An isoleucine on a surface loop gives this site a hydrophobic center among mostly polar and charged neighbors. It belongs to UPF0235 protein I41_22830 from Pirellulales, the target of an antibody Fv that we follow here through a series of mutations. The structures and outcomes all come from computer prediction, so read every effect on binding as an informed guess that no experiment has checked.

Target sequence: MTPLESHPQGAVIRVKARPGARRNALAGHHDGALRVDVTAAPEKGKANDAIIVLLAKSFGIAKSSIELISSPANPQKRFLLAGVDLAAVEKRLSELL

Starting design: VH: QVQLLESGAVLARPGTSVKISCKASGFTFTKYGIHWVKQRPGQGLEWIGGNNPVNGKIMYDPKFQGRVTITADTSTSTVFMELSSLRSEDTAVYYCARFSRVSLDYWGQGTLVTVSS VL: DIQMTQSPSSLSASVGDRVTITCKASQDISYFLSWYQQKPEKAPKSLIYYTDSLADGVPSRFSGSGSGTDYTLTISSLQPEDFATYYCLQTRTYTFTFGGGTKVEIK

Predicted starting complex, target first:
């Protein structure tokens, strides 16, 4: 099951974060969610910001194109990647994992 | 502070047109779509259409296609909705709302359009 | 188009009651559902986006849940200011469609 889903405004990616990790990295996927390690503390704003930076860098898109659409405190995170082509993002993700 | 300020109430005759404005402030105008919602007196909410800021496309409910035009002026951060060939069932409050987080998160105060003969 | 069937169309409840409102979509909408509160003579106010995410400033007595075609708004302990009409909206695909509304009235 892919962590990516199409939307009229781009794609939505499901993320499960592990804050307080040793490095910021994509860490595979499990159960339809992309696992993401971030060094930021588990305080919600900091981890969410770190995830946005990592996703932007990983997919080569602007940080401003990424919007958290789930509750900031929810560990089952969903981000809208605005303006992306789903097939291109799926291909990029497979290359990074 | 996110604000959407709509133009004032309109009294119009059947067969004419109305153009409603929605002035945005407190956010980057070009980052978000502005969508329009109709509510007839005592009735529910009905989505009319909205723009997609990423690709510039405007989507309309087919029921309104051909009679509604949504435009924007980036220099004034204002979105307009023009409704033509007015009929009595167009009497309604028209809301503009910002599309964010896959939802309509901030709403204008509504513009009452009254169509009477 | 995706049809949204919202139920009940109205209900009467007392302060302190648990209130449940449902929306059923004619096809899978993958969590792209939001809830709005509207008081008489006022614009709608966002309550919940993306199924279960509380909008800013919304009290924690409001919660959303659901998946696939079936979605629920719950008010755990109804307060006097919660007497209003509630709407769901699907934003999975164009044309975006609202449910018919649920009027919550004082018993």
């Amino acid at each position: 099951m892919t962590p990516l889903e199409s939307h009229p405004q781009g794609a939505v990616i499901r993320v499960k974060a592990r804050p307080g990790a040793r490095r910021n990295a994509l860490a595979g996927h499990h159960d339809g969610a992309l696992r993401v390690d971030v060094t930021a503390a588990p305080e919600k704003g900091k981890a969410n910001d770190a995830i946005i930076v990592l996703l932007a860098k990983s997919f080569g898109i602007a940080k401003s194109s990424i919007e958290l659409i789930s509750s900031p405190a929810n560990p089952q995170k969903r981000f809208l990647l605005a303006g992306v082509d789903l097939a291109a993002v799926e291909k990029r993700l497979s290359e990074l994992l | 502070q996110v604000q959407l300020l709509e133009s004032g109430a309109v009294l119009a005759r059947p067969g004419t047109s109305v153009k409603i404005s929605c002035k945005a402030s407190g956010f980057t105008f070009t980052k978000y779509g502005i969508h329009w919602v109709k509510q007839r007196p005592g009735q529910g909410l009905e989505w009319i259409g909205g723009n997609n800021p990423v690709n510039g496309k405007i989507m309309y409910d087919p029921k309104f296609q051909g009679r509604v035009t949504i435009t924007a002026d980036t220099s004034t951060s204002t979105v307009f909705m023009e409704l033509s060939s007015l009929r009595s069932e167009d009497t309604a409050v028209y809301y503009c709302a910002r599309f964010s987080r896959v939802s309509l998160d901030y709403w204008g105060q509504g513009t009452l359009v009254t169509v009477s003969s | 188009d995706i049809q949204m069937t919202q139920s009940p169309s109205s209900l009467s409840a007392s302060v302190g009651d648990r209130v449940t409102i449902t929306c059923k979509a004619s096809q899978d909408i993958s969590y792209f559902l939001s809830w709005y509160q509207q008081k008489p003579e006022k614009a709608p106010k966002s309550l919940i986006y993306y199924t279960d995410s509380l909008a800013d400033g919304v009290p924690s007595r409001f919660s959303g849940s659901g998946s696939g075609t079936d979605y629920t708004l719950t008010i755990s302990s109804l307060q006097p200011e919660d007497f209003a009409t509630y709407y769901c909206l699907q934003t999975r695909t164009y044309t975006f469609t609202f449910g018919g509304g649920t009027k919550v009235e004082i018993k």

Numbering runs sequentially along each chain, without any antibody scheme. Antibody residues are marked heavy-chain or light-chain. The isoleucine is target I69, and at the start both CDR-H3 and the light chain lean on it. It is flanked by target E67, S70 and S71, with R78 on a nearby strand. A second patch of the target includes E5, H7, P8, Q9 and V12. Each design is compared with the working design, the best so far.

We begin with light-chain S30K in CDR-L1, where the serine hydrogen-bonds to target E5. The design ranks about the same and is set aside. The lysine lies against E5 without forming a salt bridge, and some packing on target E5, I69 and S70 is lost elsewhere. Opposite charges side by side do not guarantee a gain.

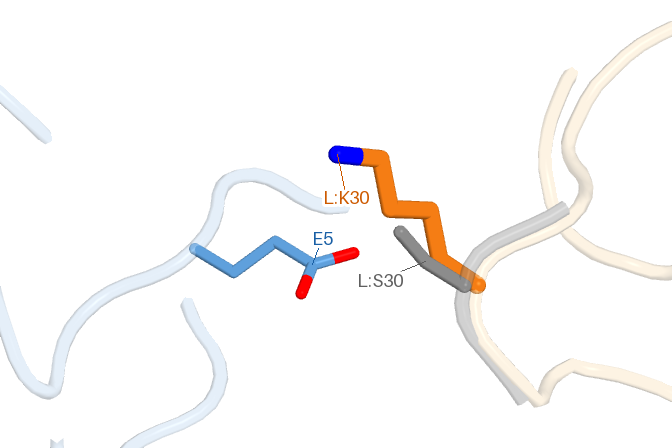
Light-chain S30K beside target E5, with the old side chain gray, the new one orange and target residues blue. Dashes in these pictures mark polar contacts in a single prediction; the text goes by what most predictions agree on, which may be fewer bonds.

Light-chain Y49L replaces a framework tyrosine that rests on target I69 and S70. This design ranks lower, and the prediction cannot place it with confidence. Leucine is hydrophobic too, but it may lack the reach and flat face needed to cover this loop.

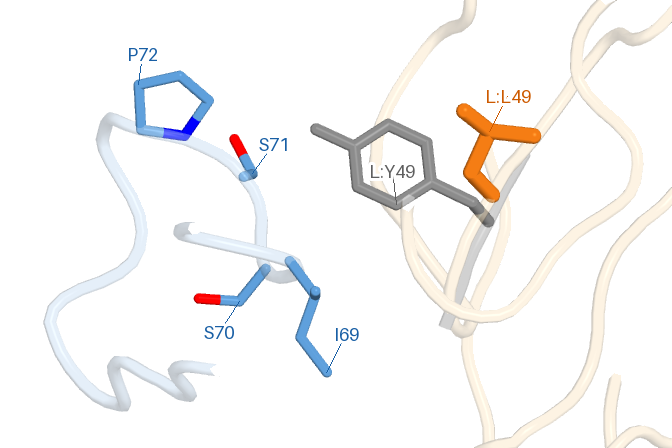
Light-chain Y49L with target I69, S70, S71 and P72.

In CDR-L1, light-chain F32R changes a ring that lies against target E5, H7 and V12. The ranking falls far lower, with no reliable pose to inspect. Arginine could in principle pair with E5, but a flexible, charged chain is probably a poor substitute for a ring against H7 and V12.

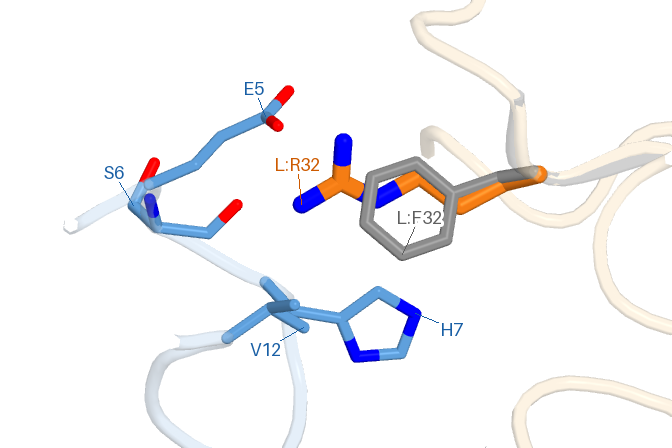
Light-chain F32R, laid onto the earlier design's pose, with target E5, S6, H7 and V12.

Light-chain S30M returns to the serine that hydrogen-bonds to target E5. The result ranks far lower, and its placement is uncertain. Since lysine is tolerated here, length alone is an unlikely cause; a nonpolar side chain may sit badly beside the carboxylate.

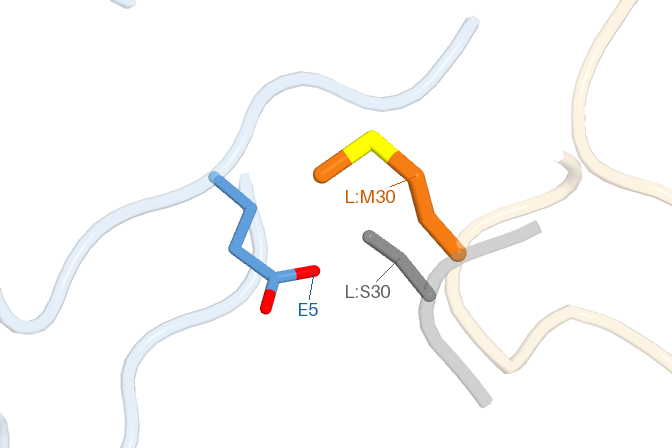
Light-chain S30M next to target E5.

Heavy-chain S100K and R101K come together in CDR-H3. The serine hydrogen-bonds to target E67, while the arginine makes a backbone hydrogen bond to E67 and touches both E67 and I69. The pair ranks higher and becomes the working design. Heavy-chain K100 only grazes E67, whereas K101 keeps the backbone bond and packing there and adds a hydrogen bond to the backbone of target L68. That bond, or the extra positive charge near E67, may help, but we cannot divide the credit between the mutations.

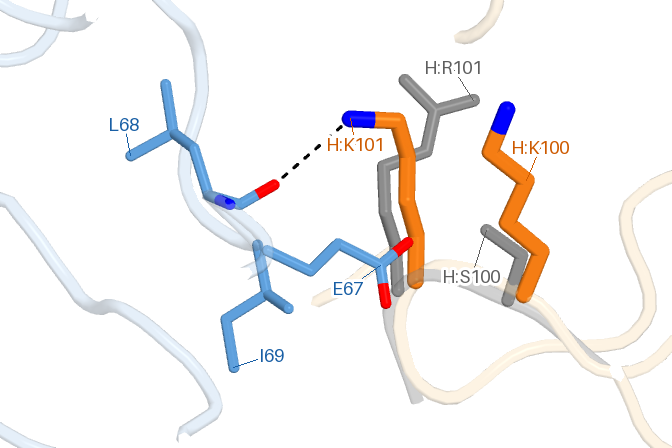
Heavy-chain S100K and R101K with target E67, L68 and I69.

Light-chain Y50E alters a CDR-L2 tyrosine that covers target I69, S70 and R78 and hydrogen-bonds to R78. The ranking holds level, so the tyrosine stays. Glutamate touches the same residues and forms a salt bridge with R78, which plausibly just offsets the loss of the ring.

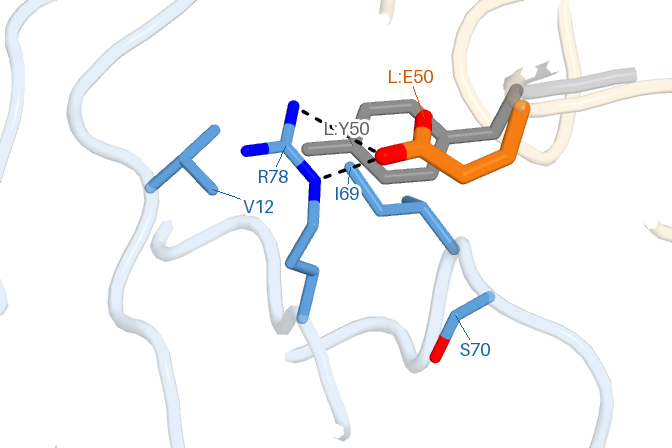
Light-chain Y50E among target V12, I69, S70 and R78.

Another design combines light-chain S30L and R92K. The serine hydrogen-bonds to target E5, and the CDR-L3 arginine forms a salt bridge with E5 and a hydrogen bond to the backbone of target S6. It ranks far lower. The leucine hardly reaches E5, and the lysine only brushes target S6, H7 and P8. Losing these polar links together is a likely cause, though neither mutation can be blamed alone.

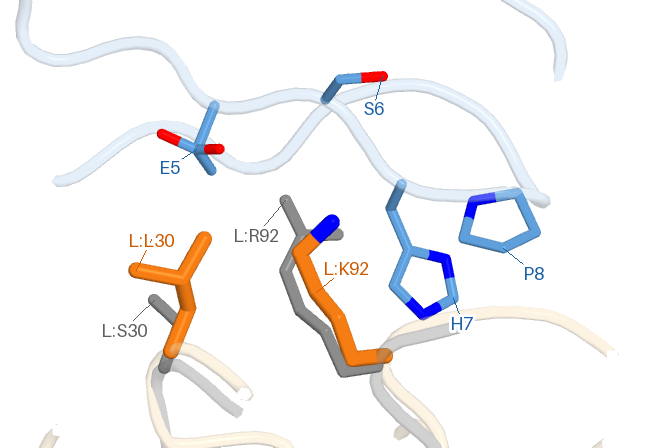
Light-chain S30L and R92K near target E5, S6, H7 and P8.

Light-chain Y49V puts a small branched side chain where the tyrosine now rests on target I69. It ranks below the working design. Valine scarcely meets I69, and light-chain S53 loses its hydrogen bond to the backbone of target S71, although light-chain Y31 gains contact with target R78. Together with the leucine result, this suggests that the large ring helps seat CDR-L2 on the loop.

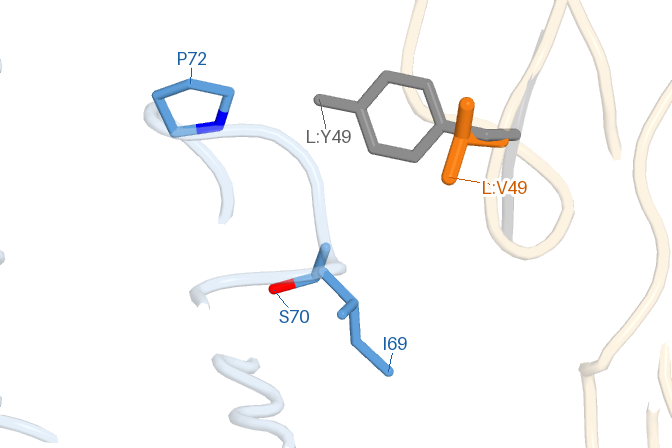
Light-chain Y49V with target I69, S70 and P72.

Light-chain Y31L changes a CDR-L1 tyrosine that makes only glancing contact with target R78. This one ranks higher, and the leucine is carried forward. Its contact with R78 is just as faint, so the contacts do not explain the gain.

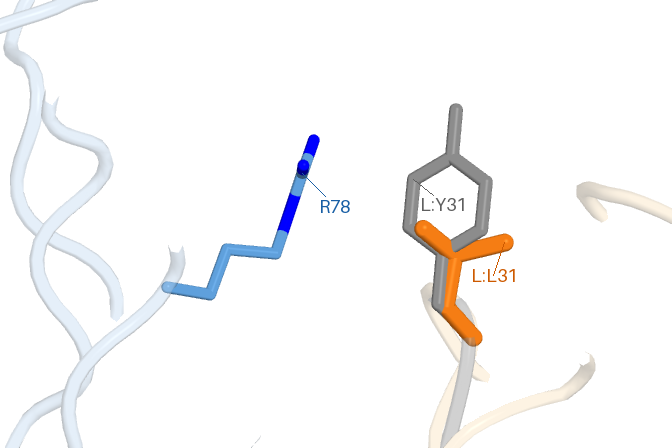
Light-chain Y31L near target R78.

In CDR-H1, heavy-chain K31Q replaces a lysine lying against target S64, a helix residue. The ranking is essentially unchanged, and the lysine remains. Glutamine hydrogen-bonds to the backbone of S64, apparently an even trade between long polar side chains.

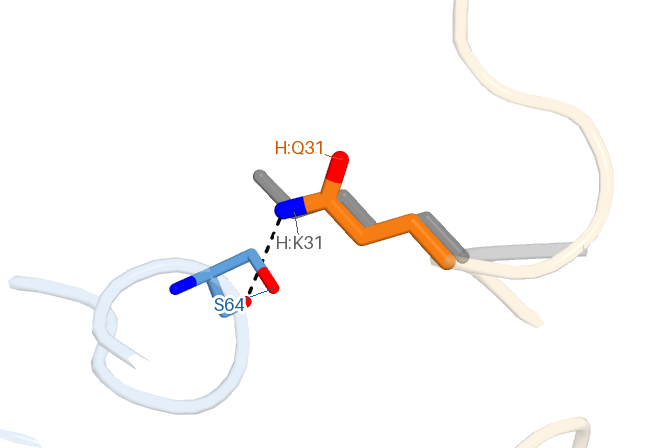
Heavy-chain K31Q beside target S64.

Heavy-chain K31H is then paired with light-chain Y50I. The lysine touches target S64, and the tyrosine spans target I69, S70 and R78, with its hydrogen bond to R78. The combination ranks lower. Histidine makes little contact with S64, and isoleucine keeps only I69, while light-chain S30 gains a backbone hydrogen bond to R78 and light-chain L31 settles against it. Unlike tyrosine or glutamate, isoleucine offers R78 no polar partner, which may matter, but the histidine could also be responsible.

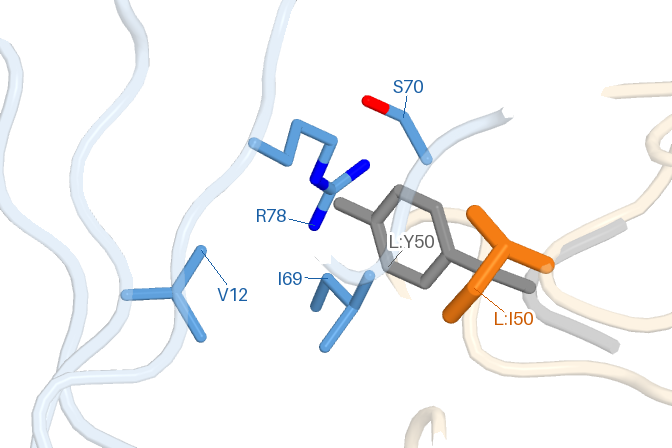
Light-chain Y50I with target V12, I69, S70 and R78.

Heavy-chain F99Y adds a hydroxyl to the CDR-H3 ring that sits against target Q9. The design ranks far lower and yields no trustworthy pose. Perhaps the position has no room for the extra atom, or buries it without a hydrogen-bond partner.

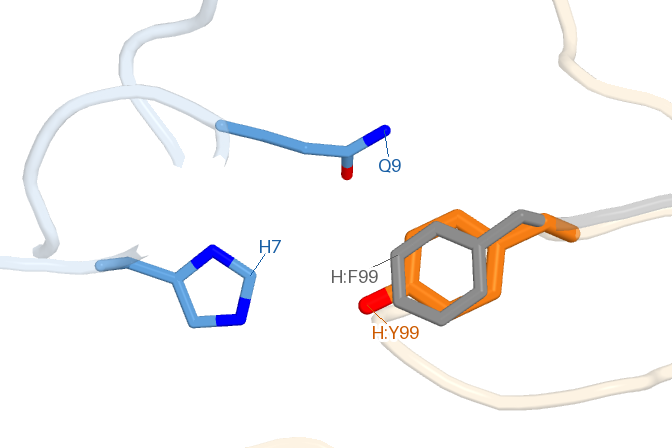
Heavy-chain F99Y by target H7 and Q9.

Light-chain S53Y swaps out a CDR-L2 serine that touches target S71 and hydrogen-bonds to its backbone. It ranks far below the working design, and the modelled complex is unreliable. A serine bonding to backbone has to lie close, so a bulky ring probably crowds the loop.

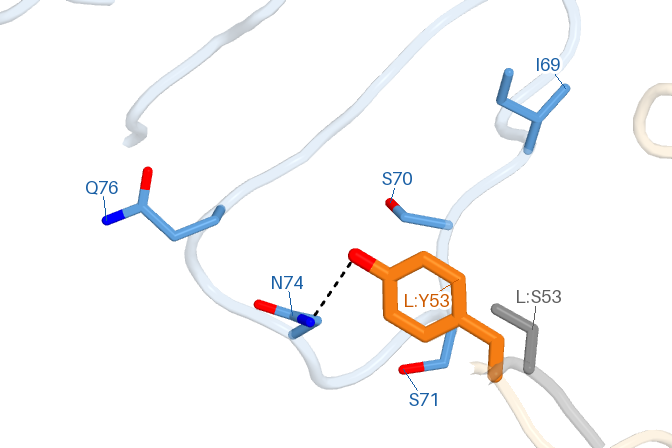
Light-chain S53Y with target I69, S70, S71, N74 and Q76.

Heavy-chain F99L revisits the phenylalanine against target Q9. The ranking moves higher, and leucine joins the working design. It still rests on Q9. Taken with the tyrosine result, this suggests a tight spot that suits a smaller nonpolar side chain.

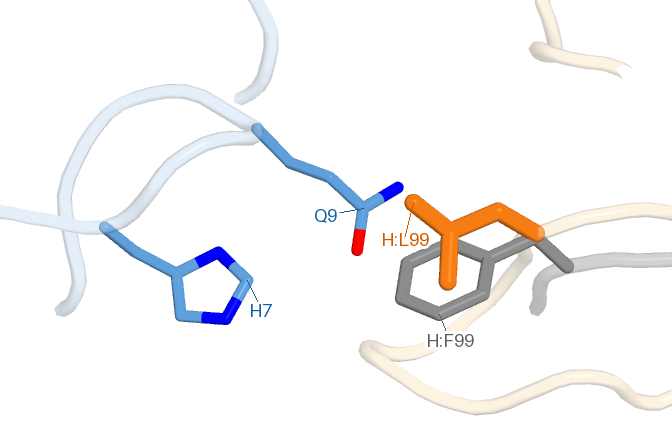
Heavy-chain F99L by target H7 and Q9.

Light-chain F32Y adds a hydroxyl to the ring against target E5, H7 and V12. This design ranks higher and is kept. Tyrosine preserves that packing and hydrogen-bonds to E5, while heavy-chain K31 gains a hydrogen bond to target S64. Light-chain S30 and R92 give up their hydrogen bond and salt bridge to E5, so the glutamate changes partners. The likely advantage over both phenylalanine and arginine is having a ring and a polar tip in one residue.

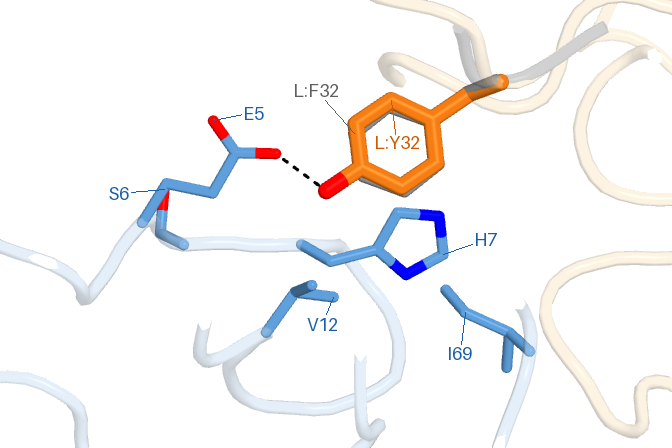
Light-chain F32Y with target E5, S6, H7, V12 and I69.

That design is the best overall, ranking far higher than the start with a confidently predicted interface. It carries heavy-chain F99L, S100K and R101K, and light-chain Y31L and F32Y.

Final design: VH: QVQLLESGAVLARPGTSVKISCKASGFTFTKYGIHWVKQRPGQGLEWIGGNNPVNGKIMYDPKFQGRVTITADTSTSTVFMELSSLRSEDTAVYYCARLKKVSLDYWGQGTLVTVSS VL: DIQMTQSPSSLSASVGDRVTITCKASQDISLYLSWYQQKPEKAPKSLIYYTDSLADGVPSRFSGSGSGTDYTLTISSLQPEDFATYYCLQTRTYTFTFGGGTKVEIK

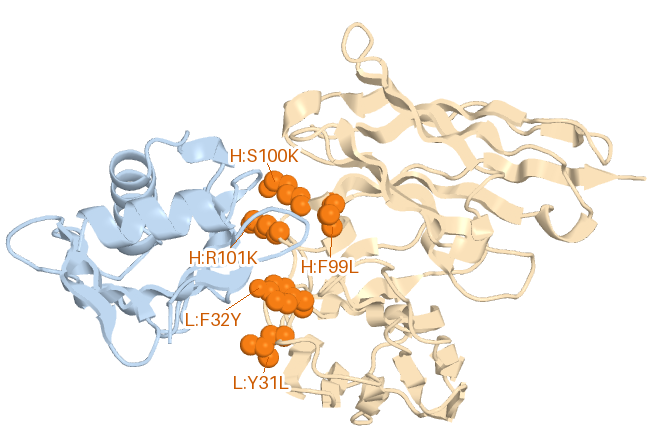
The whole final complex, with the target pale blue, the binder pale orange and side chains that differ from the start as orange spheres.

Around target I69, the predictions favor broad coverage from light-chain Y49 and Y50, helped by heavy-chain K101 and V102. Light-chain position 50 seems to need a polar partner for target R78, either tyrosine or glutamate, and light-chain S53 a small side chain that can bond to the loop's backbone. At target E67 they favor the heavy-chain lysine pair, with K100 forming a salt bridge in the final model.

On the other patch, they favor tyrosine at light-chain 32 for target E5, H7 and V12, and compact leucine at heavy-chain 99 for target Q9. Light-chain T91 and R92 add hydrogen bonds to target H7 and S6, and light-chain Y94 and F96 cover target P8. At the edges, leucine is preferred to tyrosine at light-chain 31, and lysine or glutamine serves at heavy-chain 31. The predictions argue against nonpolar residues at light-chain 30, aliphatic replacements at light-chain 49, arginine at light-chain 32, and added bulk at light-chain 53 or heavy-chain 99.